# Reshaping a nanobody against subtilisin-like protease SBT3.11

An asparagine sits in a loop of this target, offering hydrogen bonds from both its side chain and its backbone, with tyrosines on the strands nearby. The target is subtilisin-like protease SBT3.11 isoform X4 from flowering plants, possibly just one domain of it, and the binder is a 118-residue nanobody.

Target sequence: MSAQSVDSASASPAVHIVYMEKPRDEEPEAYHLRTLASVLGSEEAAREALVYSYKNAASGFSAKLTPNQVAEVSKQEGVLQVVPSRTYQLHSGSAGLH

Starting nanobody: QVQLQESGGGLVQAGGSLRLSCAASGYTDSIIVTGWYRQAPGKEREFVAAIFSDGITLYADSVKGRFTISRDNAKNTVYLQMNSLKPEDTAVYYCAADADDGGDKDYWGQGTQVTVSS

Modelled complex:
Amino acid sequence: MSAQSVDSASASPAVHIVYMEKPRDEEPEAYHLRTLASVLGSEEAAREALVYSYKNAASGFSAKLTPNQVAEVSKQEGVLQVVPSRTYQLHSGSAGLH
Amino acid sequence: QVQLQESGGGLVQAGGSLRLSCAASGYTDSIIVTGWYRQAPGKEREFVAAIFSDGITLYADSVKGRFTISRDNAKNTVYLQMNSLKPEDTAVYYCAADADDGGDKDYWGQGTQVTVSS
Repeated sequence: MSAQSVDSASASPAVHIVYMEKPRDEEPEAYHLRTLASVLGSEEAAREALVYSYKNAASGFSAKLTPNQVAEVSKQEGVLQVVPSRTYQLHSGSAGLH
Repeated sequence: QVQLQESGGGLVQAGGSLRLSCAASGYTDSIIVTGWYRQAPGKEREFVAAIFSDGITLYADSVKGRFTISRDNAKNTVYLQMNSLKPEDTAVYYCAADADDGGDKDYWGQGTQVTVSS
């Protein structure tokens, strides 16, 4: 990893799984979008980033997030855990490619 | 369409073990996460564990270290290994799935009873 490439504005979003508390009286996707929008700044940005909203097997969603956005999502009320998708972890390190 | 069928429930003494199975059939390639929930009489259904198609697992705090979720893709089956069982684990255990199949369908099994005697 090149030490000179520490620039969060150029970091590519990668898919992460966000595990959340189950909403009591809200549609799961609406809850997930609201949570994501509070970090991304708009519902439009949230819809663009959202990959899938889980409602049966787990409570949470997957979304395309930069490292800074992962940190912010992790602080949101109701978020229990954020884990990276394995696919994006395997090929992120083309250090010095420029 | 996806169908889920649980098996492996039964009566066991506290400290014992059971292995639950959730067999999936139908359009199983669309499944992106499979999980287990449980419901004791008079209580709300609660999350137990889930396994995602990329192998990530999640567990409720109450079962961490005692339960293990795993998947055999060749058999389209997800397992829940339950060790060090306690009377409070007594419940009907349900398998559930989310699928990326263009539908907004709920995929749940019929449930399997687990009873842990003290």

All structures and outcomes here were computed, not measured. Numbering runs sequentially along each chain rather than by an antibody scheme. Each design mutated the parent, meaning the best nanobody so far.

## F52W

Phe52, in the binder's CDR2, packed against the target's Ile17 and Tyr54. With F52W, predicted binding held about level. Tryptophan kept those contacts, reached the target's Ala58 and hydrogen-bonded to its Tyr54. The larger ring apparently fit without adding much, and the parent stayed.

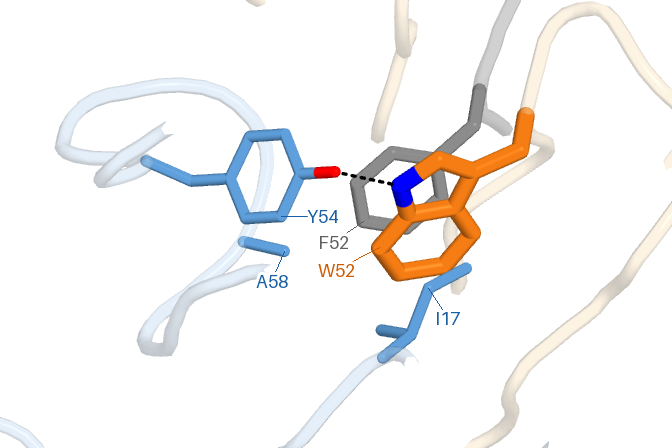
F52W near Ile17, Tyr54 and Ala58, with the old side chain gray, the new one orange and target residues blue. Throughout, dashed lines are the polar contacts of just the one model drawn; the text counts only contacts that most of the models share.

## D54F

Asp54, also in CDR2, hydrogen-bonded to the target's Ser85 and Arg86 and packed against that arginine. Next to the parent, D54F was predicted to bind worse. No reliable pose emerged. Phenylalanine cannot make side-chain hydrogen bonds and may be too bulky for this polar spot.

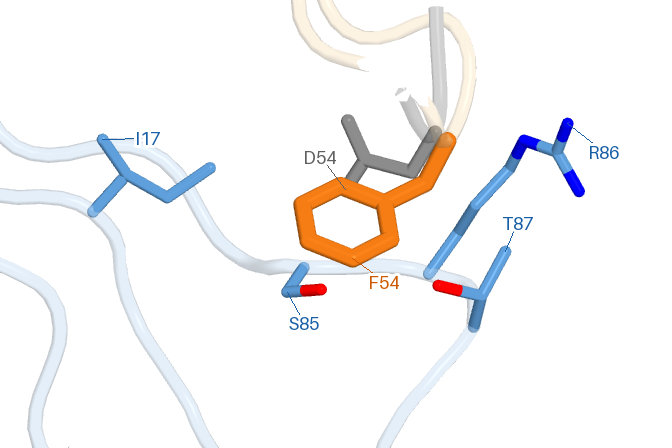
D54F beside the target's Ile17, Ser85, Arg86 and Thr87.

## I56Y

CDR2's Ile56 rested on the target's Ile17. For I56Y, the computed verdict was unfavorable. Tyrosine instead met the target's Tyr19 and Val83 and hydrogen-bonded to its Gln81, while the binder's Phe52 replaced Phe47 against Tyr19. The new contacts perhaps failed to repay the disturbed packing.

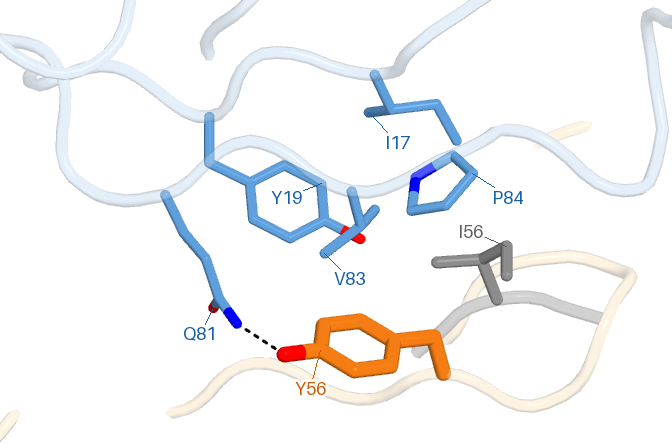
I56Y among the target's Ile17, Tyr19, Gln81, Val83 and Pro84.

## V33A

Val33, in CDR1, lay against the target's Tyr54 and Ala57. V33A raised the predicted affinity and became the new parent.

Alanine kept only the Tyr54 contact, but the binder's Phe47 now reached the target's Ala58, and its Asp100 took over from Ala99 in hydrogen-bonding to the target's Tyr52. Trimming the side chain may have let the surfaces settle together.

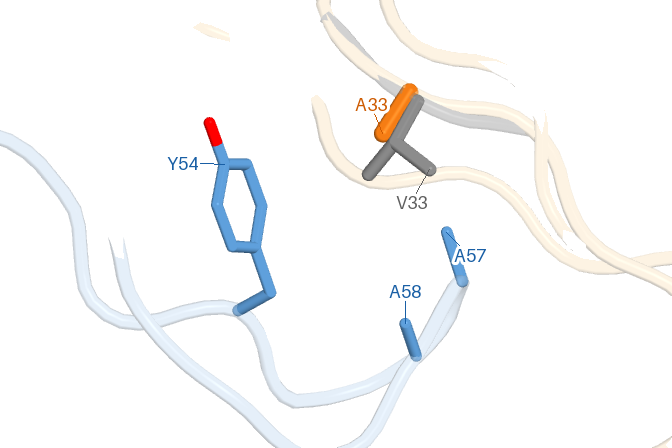
V33A with the target's Tyr54, Ala57 and Ala58.

## D98A

Asp98, in CDR3, packed against the target's Tyr54 and Asn56 and hydrogen-bonded to the backbone of its Lys55, Asn56 and Ala57. D98A sent predicted binding sharply down, leaving no dependable pose. A carboxylate suits a loop's backbone NH groups, and a methyl group cannot accept their hydrogen bonds.

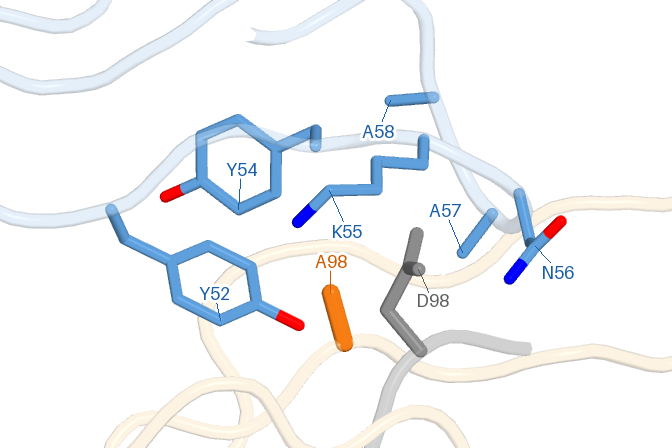
D98A beside the target's Tyr52 and Tyr54 through Ala58.

## G35M

Gly35, in CDR1, only grazed the target's Ala57. With G35M, modelled binding worsened greatly, and the complex could not be placed with confidence. Methionine may have intruded where the chains approach closely.

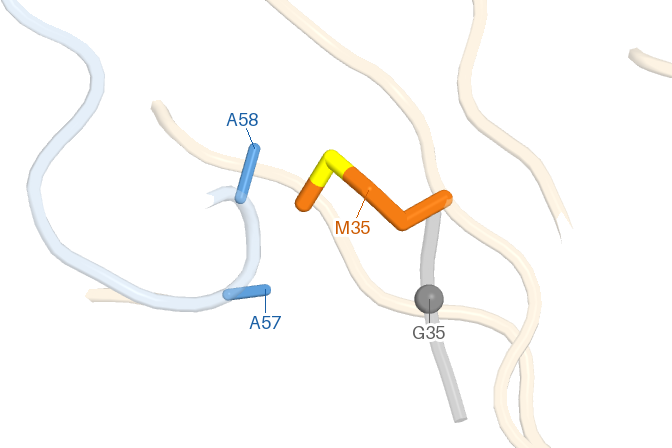
G35M facing the target's Ala57 and Ala58.

## D98Y

D98Y put an aromatic ring in place of the aspartate bonded to the target's Lys55–Ala57 backbone. This variant was predicted to bind far worse than the parent and had no convincing pose. Tyrosine's hydroxyl, at the end of a long rigid ring, probably could not substitute for a compact carboxylate.

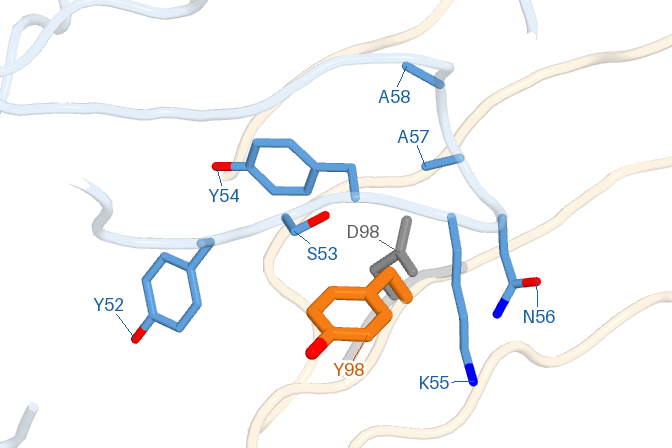
D98Y laid onto the parent's pose, near the target's Tyr52 through Ala58.

## I32L

CDR1's Ile32 touched the target's Tyr52 and Tyr54. For I32L, the computed verdict was roughly neutral, so isoleucine stayed. Leucine kept only Tyr52, and the binder's Asp98 and Ala99 replaced Asp100 in contacting that tyrosine. This patch seemed to accept either hydrophobic shape.

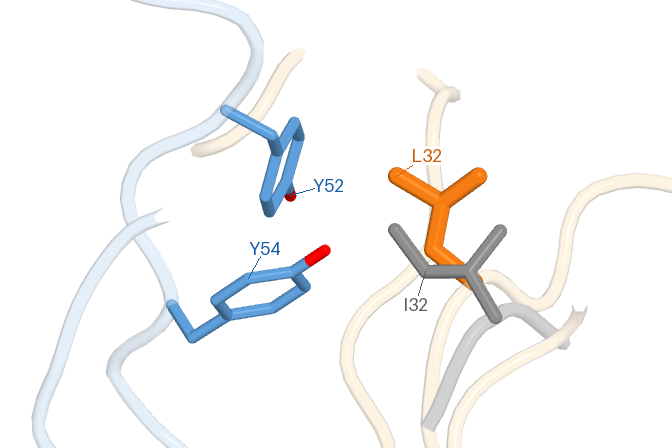
I32L with the target's Tyr52 and Tyr54.

## G35V

G35V added a branched side chain where glycine had brushed the target's Ala57. Expected affinity fell relative to the parent.

Valine packed against the target's Ala57 and Ala58, and the surroundings rearranged. The binder's Tyr37 moved its hydrogen bond from the target's Asn56 backbone to Ala57, and its Ala96 lost touch with Asn56. Its Phe52 replaced Phe47 against Ala58, and its Tyr59 gained a backbone hydrogen bond to the target's Gln81. Making room for valine plausibly loosened the hold on Asn56.

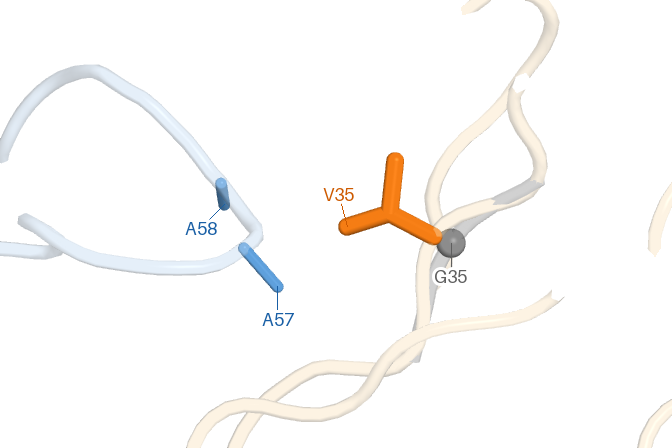
G35V near the target's Ala57 and Ala58, with the old binder laid onto the new pose.

## L58S

Leu58, in CDR2, leaned on the target's Tyr19. L58S took predicted binding far below the parent's, with no trustworthy pose. Small, polar serine presumably could not cover the aromatic ring as leucine had.

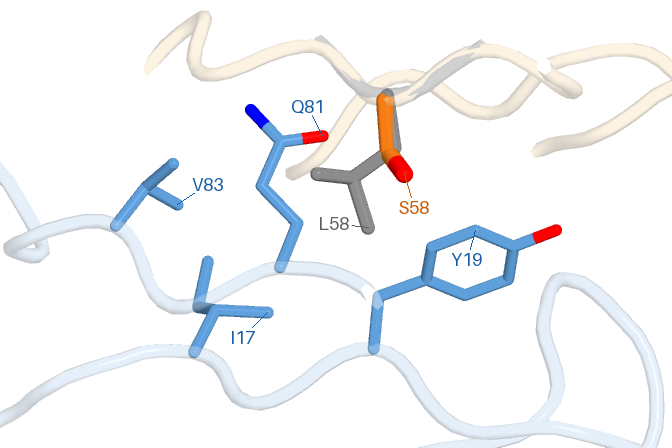
L58S laid onto the parent's pose, near the target's Ile17, Tyr19, Gln81 and Val83.

## G35S

G35S placed a small polar side chain at the glycine skimming the target's Ala57. Computed binding worsened severely, and no credible pose appeared. With methionine and valine also losing, this position seemed to prefer no side chain. Size alone, however, does not explain why serine fared worse than valine.

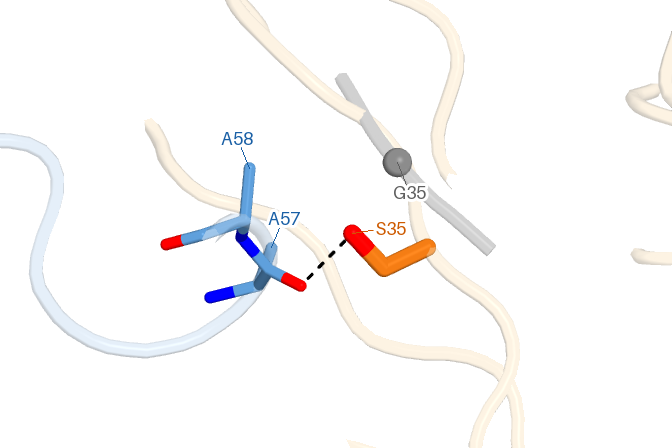
G35S facing the target's Ala57 and Ala58.

## F52S

F52S removed the ring lying against the target's Ile17 and Tyr54. The variant was predicted to bind worse than the parent. Serine made no lasting target contact. The binder also lost Asp100's hydrogen bond to the target's Tyr52 and Asp106's salt bridge to its Lys55. Since tryptophan was tolerated, aromatic bulk here probably steadied the wider interface.

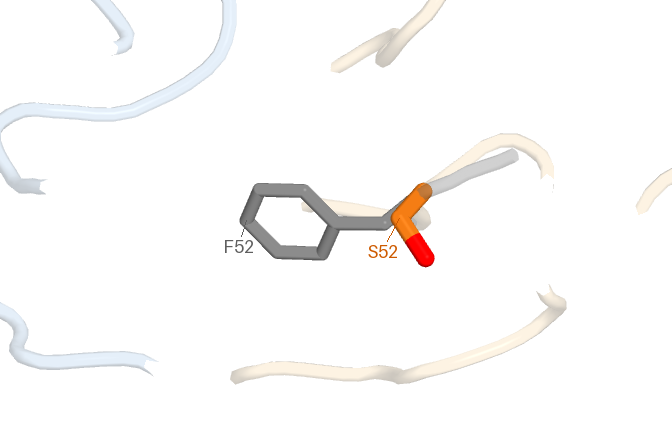
F52S with the old binder laid onto the new pose, and no target residue close enough to draw.

## D54S

In the current parent, the binder's Asp54 contacted the target only by hydrogen-bonding to Ser85. For D54S, the computed verdict was strongly favorable, and this design, retaining V33A, became the parent.

Serine kept the same bond, so contacts do not explain the gain. Taken with the phenylalanine result, it suggests that the spot suits a small polar group, perhaps because an uncharged one sheds water more easily.

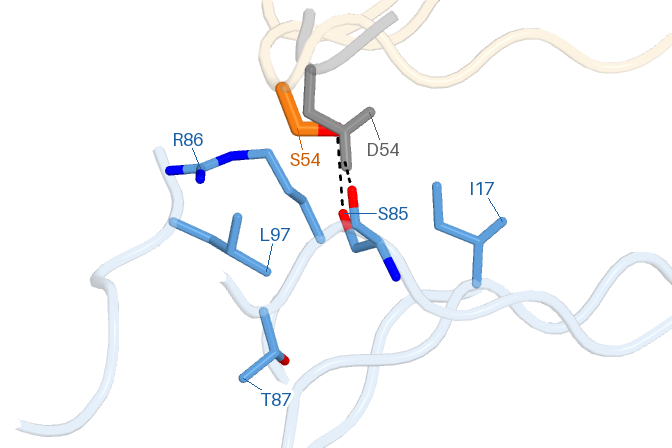
D54S among the target's Ile17, Ser85, Arg86, Thr87 and Leu97.

## T34I

Thr34, in CDR1, had only marginal contact with the target's Ala57. T34I left predicted affinity about unchanged and was not kept. Isoleucine was equally peripheral, suggesting that this side chain contributed little to the interface.

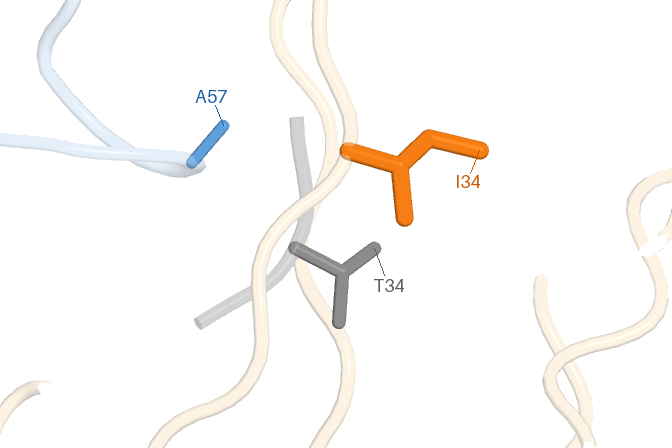
T34I near the target's Ala57.

## D106L

CDR3's Asp106 formed a salt bridge with the target's Lys55. D106L drove modelled binding steeply down, with no reliable pose. Leucine is similar in size but uncharged, so losing the charge pair was the likely cause.

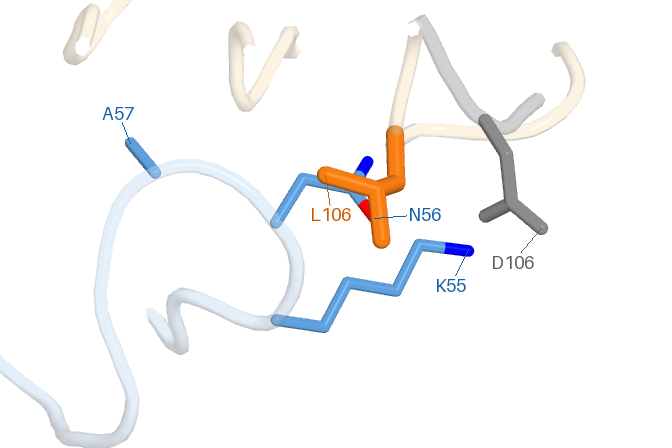
D106L laid onto the parent's pose, near the target's Lys55, Asn56 and Ala57.

## D98L

D98L swapped the aspartate holding the target's Lys55–Ala57 backbone for a hydrocarbon of similar shape. Predicted binding worsened drastically, and the pose was again uncertain. Small, aromatic and similarly shaped replacements had all lost heavily, pointing to the carboxylate's hydrogen bonds as what mattered.

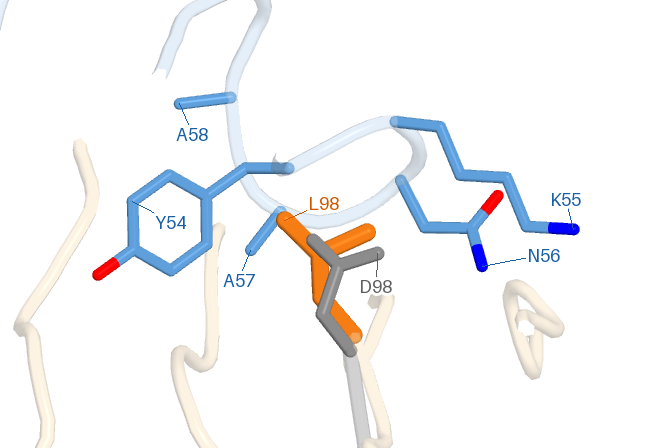
D98L laid onto the parent's pose, near the target's Tyr54 through Ala58.

## What this target wants

The best design carried V33A and D54S. It was predicted to bind far better than the starting nanobody, with a confidently modelled interface.

Final nanobody: QVQLQESGGGLVQAGGSLRLSCAASGYTDSIIATGWYRQAPGKEREFVAAIFSSGITLYADSVKGRFTISRDNAKNTVYLQMNSLKPEDTAVYYCAADADDGGDKDYWGQGTQVTVSS

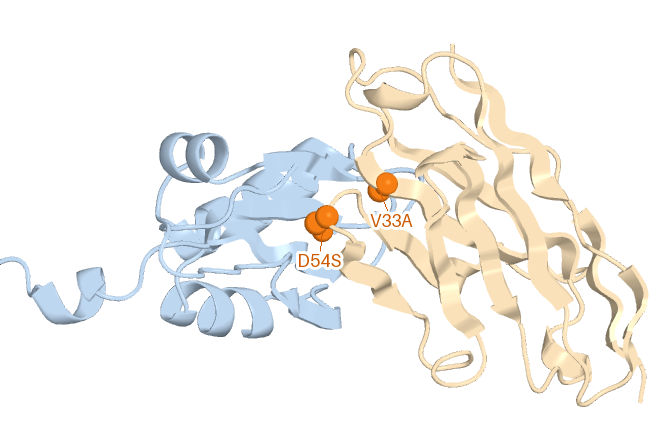
The final complex, with the target pale blue, the binder pale orange and the side chains changed from the start as orange spheres.

The predictions favored a polar grip on the target's Lys55–Ala57 loop, with the binder's Asp98 bonding to its backbone and Asp106 pairing with Lys55. The binder's Tyr37, Ala97 and Trp108 also hydrogen-bonded to the target's Asn56, though they were never varied.

Beside that grip, the target's Ile17, Tyr19 and Tyr54 called for hydrophobic cover. On the binder, that meant an aromatic at 52, isoleucine at 56 and leucine at 58, with either isoleucine or leucine at 32 against the target's Tyr52. Elsewhere, small residues did best: alanine at 33, glycine at 35, and serine at 54 facing the target's Ser85.

The predictions argued against replacing Asp98 or Asp106, shrinking Phe52 or Leu58 to serine, putting rings at binder positions 54 or 56, and adding a side chain at 35, even one that made new contacts.